Researcher: The site is a stretch of β-sheet and its adjoining loops, where acidic, polar and hydrophobic side chains lie close together. A binder has to cover the greasy parts while making up for the water it strips from the polar ones. The target is an intracellular proteinase inhibitor BsuPI domain-containing protein from Bacillaceae, possibly just one domain of it.

Its sequence is: MKKLSLYTLSSFFLLAGCSSGTDLNDVQFVHSQFVSEPMPTFAMILENENNQEIDVAYELLFLDDGVNEYFEHESASIHAEIPNTIPGDQEFTFSVNLEEVPPDDILENLYDFDLNLQEFDGDEIVNERTIEVRAE

The starting design is a 91-residue minibinder: LRFNLDGEAIQKAEKKAEELIAQGFKIRVAWQMGDNVFVYAEKGDDKKLIFASKEEDVYKFYDWDELTEEDIEELKEYEGFEVFRQIVENI

In silico complex, binder last:
């Protein structure tokens, strides 16, 4: 108990100091855009509103299953497996490249998706958040 | 700012982006297409473009508003530049 209390007090103090660190709730969705020429690209712009850098990866899940299937077959990747270090108070861009311009029924359903963000500390995921992006 | 690419030109681009951040620029678009990276940054009316290609081992730094037709034609030959340009124009 007393030995654990010493380590616990140090941990609580360190955790209290870390309470001023990064928060995935301060990463905001800014913009998404499809560009068809010269190569098909779906781009997503986010903003890190934290004052500190954050290591972030993502997974992308569209509401329309047809869009998800299209991206699985036509893109190299629908997520970033390796985190990017994003500076504080900066916008940053994730993108998915496609080999061909999608048909109109895919294009009109691109803007309703969930973006799952994963915060890394070194090689480990330490936090996770989903942003629901809906056209309007 | 770090891209998932190695190479001397890429390192120069990353270093220049850090220098701009230290000078008070805001990175508005940081874009990678294949072996090419493009960065657009703003500080008030001051607008910068950083470009690097790993495969070509090319690094370029421009004032966005001073890009010439020749500069644009050269940049268009690199994969991703025209997509990047459209993103910047629509933010």

Modeller: All the structures and outcomes here are computed predictions, and real binding may differ.

Researcher: How does R28→N, in the binder's first strand, change predicted affinity?

Modeller: It probably lowers it. R28 lies against target E91 and forms a salt bridge with it, whereas the mutant cannot be placed reliably on the target. Asparagine is shorter and neutral, so it presumably cannot replace that pairing.

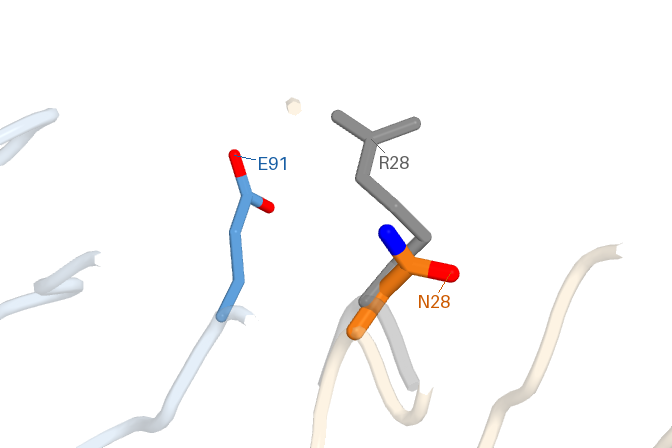
R28→N beside target E91, with the old side chain in gray, the new one in orange and the target in blue. The close-ups each come from a single predicted structure, whose polar contacts are dashed; some don't hold up in repeat predictions, and the text doesn't count them.

Researcher: Is A30→V, on the same strand, predicted to bind more tightly than the starting design?

Modeller: No, less tightly. A30 only grazes target T93, and with valine no dependable binding mode emerges. A branched side chain may fit poorly here, though so faint a contact explains little.

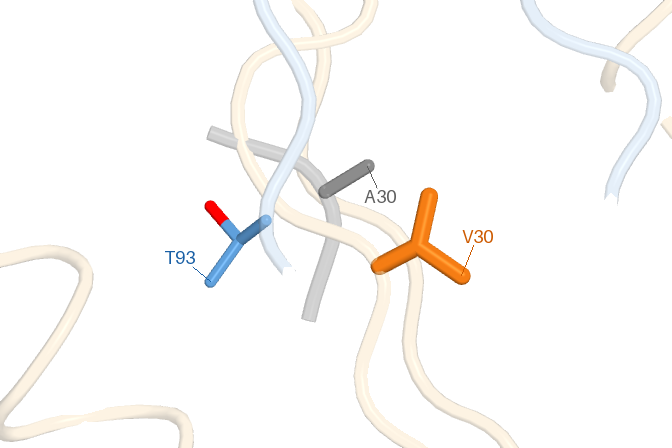
A30→V with target T93.

Researcher: Should F25→L, in the loop before that strand, bind less or more avidly?

Modeller: About equally, by prediction. Phenylalanine and leucine both just brush target Q90, which suggests that the ring adds little to the interface. F25 stays.

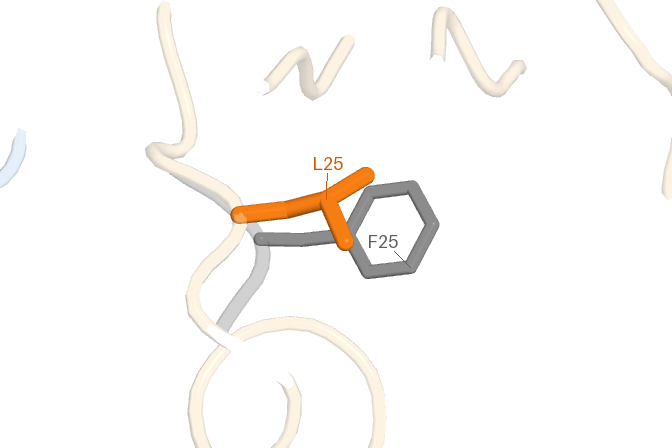
F25→L, with no target residue near enough to be drawn.

Researcher: Where does K26→R, in the first strand, stand relative to the starting design?

Modeller: Ahead in predicted binding. K26 forms a salt bridge with target E47 and rests against E91, while arginine bridges to both glutamates. Its broad guanidinium group seems better suited to spanning neighbouring carboxylates. This becomes the best design so far.

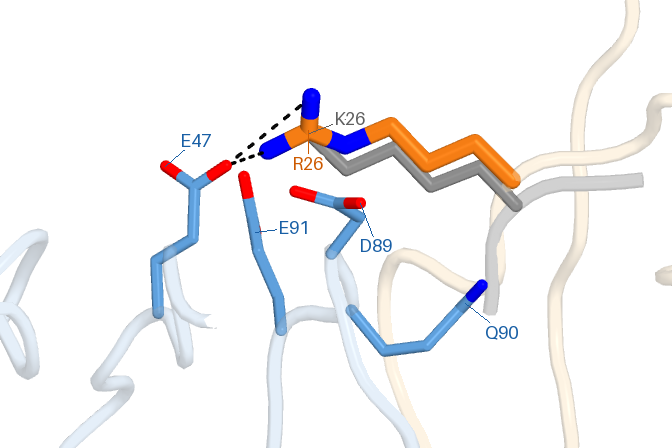
K26→R among target E47, D89, Q90 and E91.

Researcher: Could adding A30→G and N90→L cost that design some of its grip?

Modeller: Yes, the modelled grip loosens greatly. A30 skims target T93, and N90, in the binder's third helix, sits against target Q33. The mutant has no convincing placement. Glycine may make the strand too flexible, and leucine removes an amide beside a polar partner, but their effects cannot be separated.

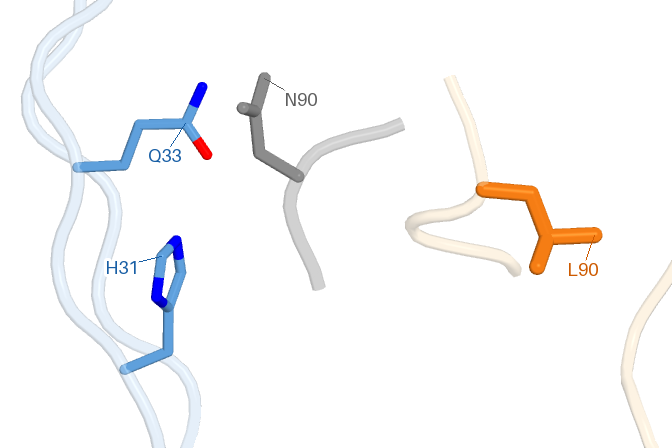
N90→L near target H31 and Q33, with the mutant laid onto the earlier design's pose.

Researcher: What does I87→L, in the third helix, do to expected affinity?

Modeller: It probably lowers it a great deal. I87 nestles against target A43, and with leucine the docking becomes uncertain. The two side chains match in size and are similarly hydrophobic, so the position of the branch is the likely issue.

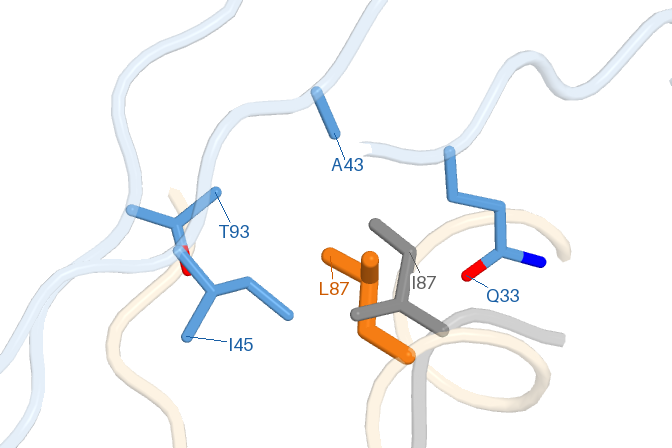
I87→L with target Q33, A43, I45 and T93.

Researcher: With R26 in place, does A30→V bind more tightly than the best design so far?

Modeller: No, it is predicted to bind far less tightly. Alanine's marginal contact with target T93 again gives way to an unresolved complex. The arginine evidently does not make valine acceptable.

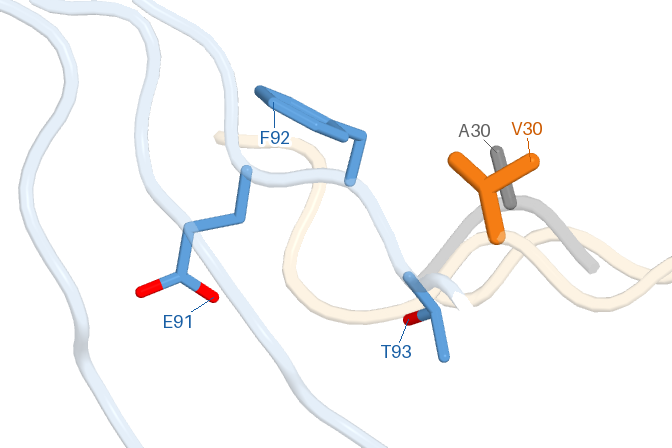
A30→V with target E91, F92 and T93.

Researcher: Does A30→M bind less or more avidly than the best design so far?

Modeller: Less avidly, in the prediction. A long, flexible side chain replaces the methyl group near target T93, and no trustworthy arrangement results. Methionine is unbranched, so bulk may be the difficulty it shares with valine.

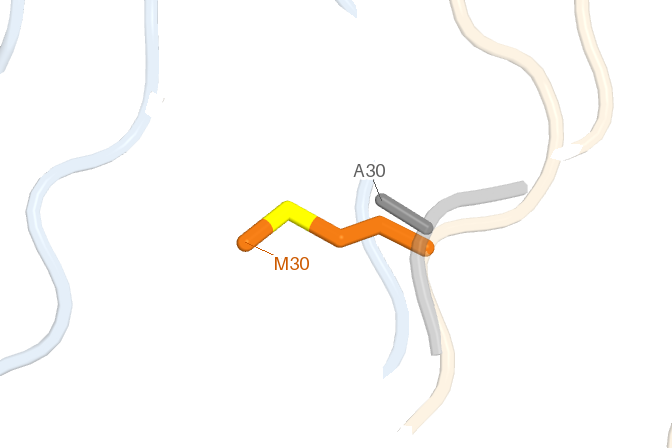
A30→M, with no target residue close enough to be shown.

Researcher: Where does a mutant with R26→N and W31→T, both in the first strand, stand?

Modeller: Far behind the best design so far in predicted binding. R26 pairs with target E47 and E91, while W31 covers target T93 and S95 and hydrogen-bonds to the latter. The mutant's position is unclear. Losing the charge, the large ring or both could account for that.

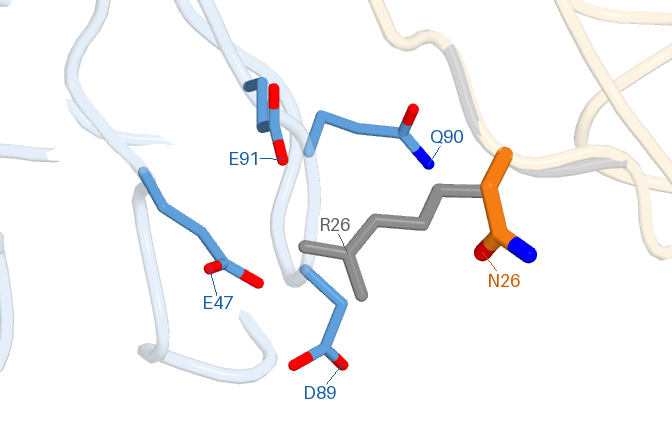
R26→N near target E47, D89, Q90 and E91, overlaid on the earlier design's pose.

Researcher: Could R28→K together with Q86→K weaken the grip?

Modeller: Yes, it is expected to loosen. R28 makes its salt bridge to target E91, and Q86, in the third helix, leans on target V35 and hydrogen-bonds to the backbone of E37. The lysines' contacts cannot be read reliably. Extra positive charge alone appears insufficient, even against an acidic target.

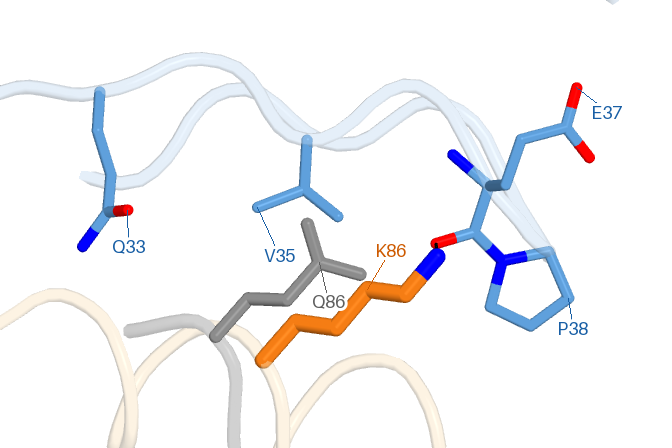
Q86→K with target Q33, V35, E37 and P38.

Researcher: How do R2→H and Q86→Y together change predicted affinity?

Modeller: They probably lower it sharply. R2, in the binder's opening loop, forms a salt bridge with target E53 and lies along T85, while Q86 meets target V35 and E37. No firm binding mode remains. Histidine is shorter than arginine and mostly neutral, and tyrosine is bulkier than glutamine, so either could be responsible.

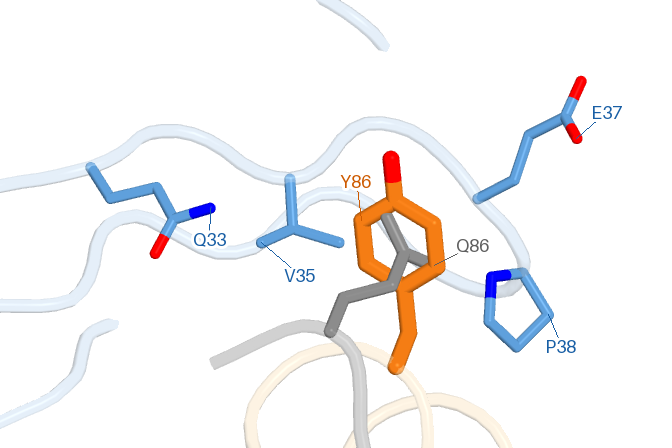
Q86→Y with target Q33, V35, E37 and P38.

Researcher: Does the mutant with L1→M and M33→H bind more tightly than the best design so far?

Modeller: Yes, far more tightly, as modelled. M1 rests on target P87 just as leucine does. In the first strand, M33 lies against target M39 and N97; histidine keeps the M39 contact and hydrogen-bonds to N97. Elsewhere, binder A30 gains a backbone-to-backbone hydrogen bond with target T93, and binder V83 reaches target M39.

A ring with polar nitrogens plausibly suits a spot between a methionine and an amide, although the credit belongs to the pair. Both substitutions are carried forward.

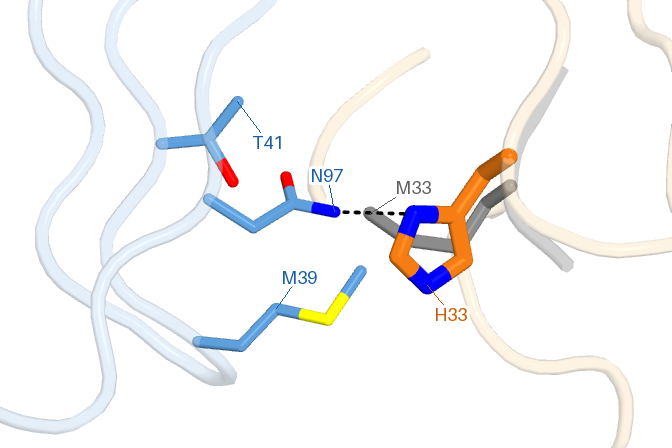
M33→H with target M39, T41 and N97.

Researcher: Does adding R2→K and A30→S make this design bind less or more avidly?

Modeller: Far less avidly, by prediction. In the best design so far, R2 hardly meets target T85, while A30 touches target F92 and bonds to the T93 backbone. The mutant finds no well-defined seat, and these contacts do not reveal which substitution is responsible.

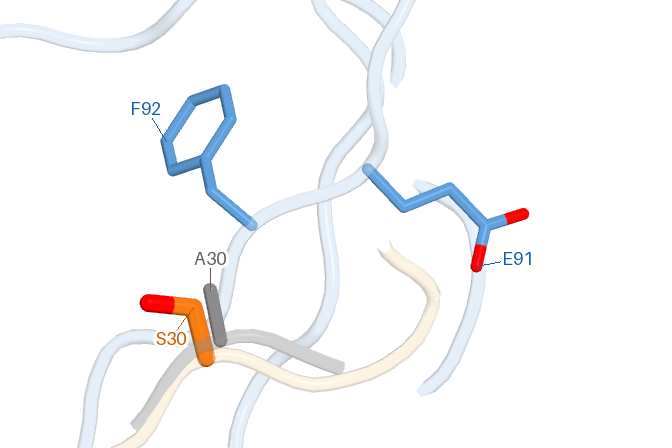
A30→S with target E91 and F92.

Researcher: Where does the combination of M1→S, H33→Y and V83→Y stand?

Modeller: Far behind in computed binding. It alters M1 on target P87, H33 at target M39 and N97, and V83, which fits from the third helix against target V35, M39 and T41. The resulting complex is uncertain. Serine offers less hydrophobic surface and the tyrosines may crowd the region around M39, but no single cause is isolated.

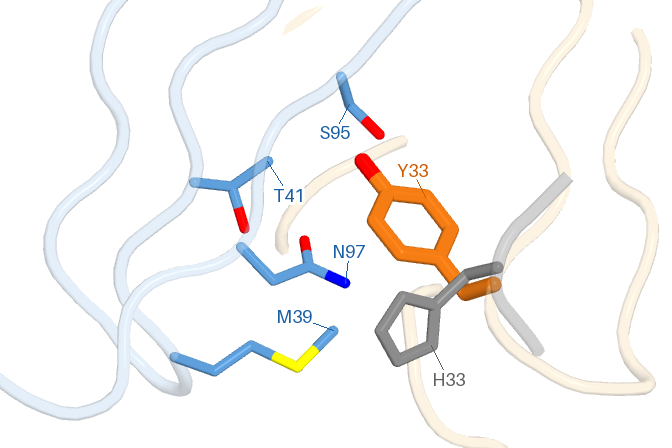
H33→Y near target M39, T41, S95 and N97, superimposed on the earlier design's pose.

Researcher: Could W31→L alone cost the binder some grip?

Modeller: Yes, the predicted grip loosens greatly. Tryptophan spreads over target T93 and S95 and hydrogen-bonds to S95, whereas the leucine mutant cannot be docked with confidence. Leucine is smaller and its side chain cannot hydrogen-bond, and in this sequence nothing seems to compensate.

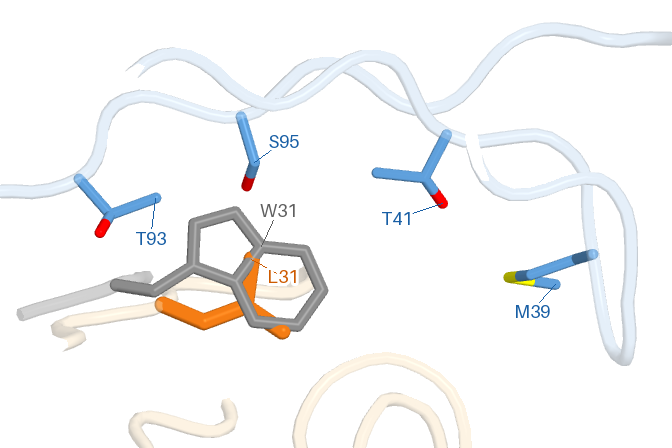
W31→L with target M39, T41, T93 and S95.

Researcher: How do R26→K and N90→L together change expected affinity?

Modeller: They probably reduce it greatly. R26 bridges to target E47 and E91 and hydrogen-bonds to the D89 backbone. Lysine touches target D89 and Q90, but of those bonds it keeps only the E47 bridge. L90 still meets target Q33, yet the hydrogen bond from binder Q86's backbone to Q33 disappears. Polar losses at either spot may contribute.

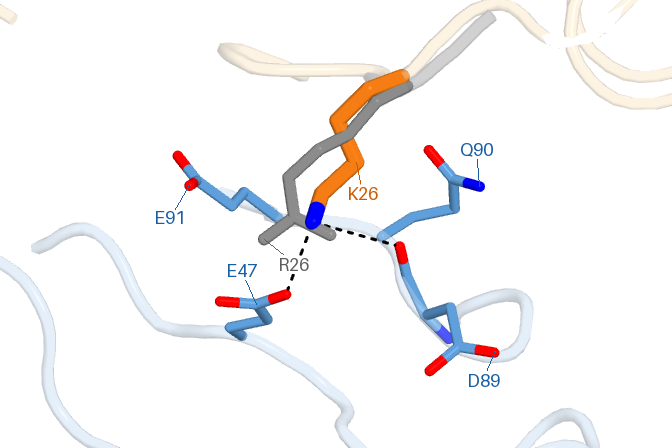
R26→K among target E47, D89, Q90 and E91.

Researcher: Does a mutant with A30→S, W31→L and V39→I bind more tightly than the best design so far?

Modeller: Yes, it is predicted to bind far more tightly. Where A30 touches target F92 and bonds to T93 through its backbone alone, S30 hydrogen-bonds to T93 through both backbone and side chain. L31 only skims target T93 and S95, giving up tryptophan's hydrogen bond. Binder position 39, in the second strand, makes no lasting target contact as either valine or isoleucine. Farther off, binder R2 gains a salt bridge to target E53 and a backbone pairing with T85. All three substitutions are kept.

Researcher: How does that square with the earlier mutants containing A30→S or W31→L?

Modeller: Their effects appear to depend on their company. A smaller residue at 31 might let serine settle against the target strand, with I39 adjusting the binder's own packing. That is an inference, and the contacts do not settle it.

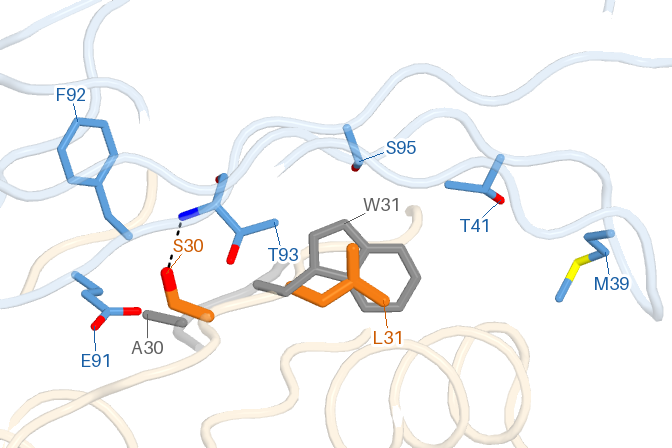
W31→L and A30→S with target M39, T41, E91, F92, T93 and S95.

Researcher: With V29→L, E82→D and I87→L added, is binding less or more avid?

Modeller: Much less avid, as modelled. In the first strand, V29 has only glancing contact with target I45 and T93, while leucine presses on I45. In the third helix, D82 keeps glutamate's contact with target P38, and L87 adds target Q33 and V35 to isoleucine's A43. However, binder R2 loses its bridge to target E53, and binder Q86 its backbone bond to target Q33. The added packing may shift the binder away from those polar partners.

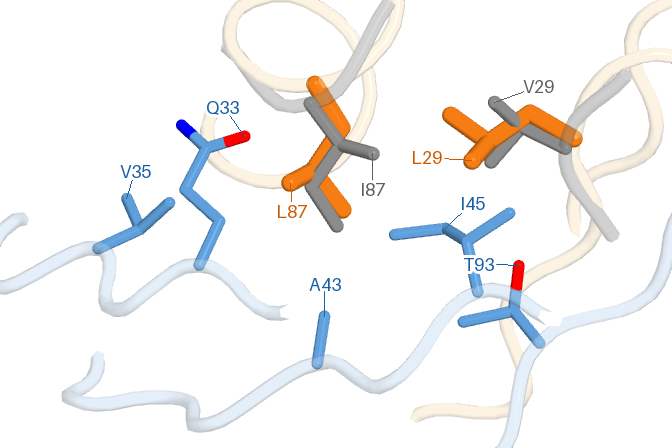
I87→L and V29→L with target Q33, V35, A43, I45 and T93.

Researcher: Where does N90→I stand relative to the best design so far?

Modeller: Far behind in predicted binding. Isoleucine lies against target Q33, as asparagine does, and binder Q32 gains a backbone hydrogen bond to target S95. But the bond from binder Q86's backbone to target Q33 is lost again. Asparagine may help hold Q33 in a polar arrangement that a hydrophobic neighbour disturbs.

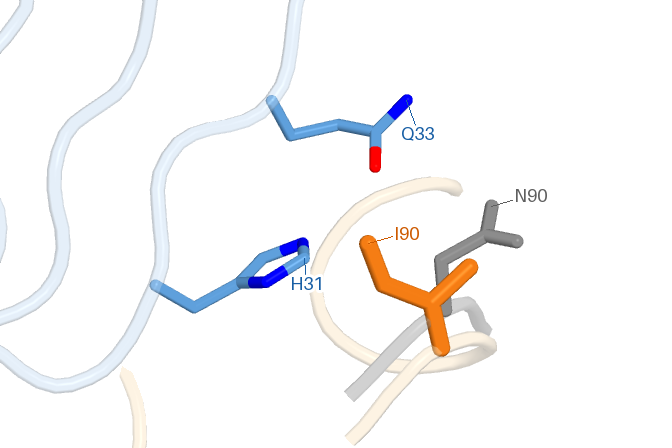
N90→I with target H31 and Q33.

Researcher: Which design is best overall?

Modeller: The one carrying L1→M, K26→R, A30→S, W31→L, M33→H and V39→I. It is predicted to bind far better than the starting design, and its interface is modelled with confidence.

Its sequence is: MRFNLDGEAIQKAEKKAEELIAQGFRIRVSLQHGDNVFIYAEKGDDKKLIFASKEEDVYKFYDWDELTEEDIEELKEYEGFEVFRQIVENI

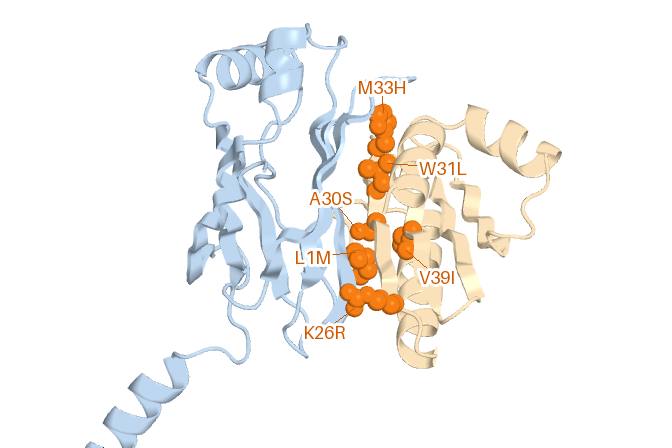
The whole final complex, with the target in pale blue, the binder in pale orange and the side chains that differ from the start as orange spheres.

Researcher: What does this target want from a binder?

Modeller: The predictions favor a first strand that hydrogen-bonds along the target's strand, with binder I27 at target Q90 and E91, and binder S30 at target T93. They favor arginines at binder positions 26 and 28 facing the acidic patch: in the final complex, R26 engages target E47 and the D89 backbone, while R28 pairs with E91. Histidine at binder position 33, introduced alongside M1, offers both packing for target M39 and a hydrogen bond for N97.

In the opening loop, the favored design has a hydrophobic residue at 1 on target P87 and arginine at 2 reaching target E53. In the third helix, it has β-branched V83 and I87 over target V35, M39, T41 and A43, with the amides Q86 and N90 around target Q33 and the E37 backbone.

The predictions argue against valine or methionine at binder position 30, asparagine at 28, leucine at 87 and aliphatic side chains at 90, and against extra packing that comes at the expense of polar bonds. Leucine at 31 is favored only in the company of S30 and I39, so those positions are best judged together.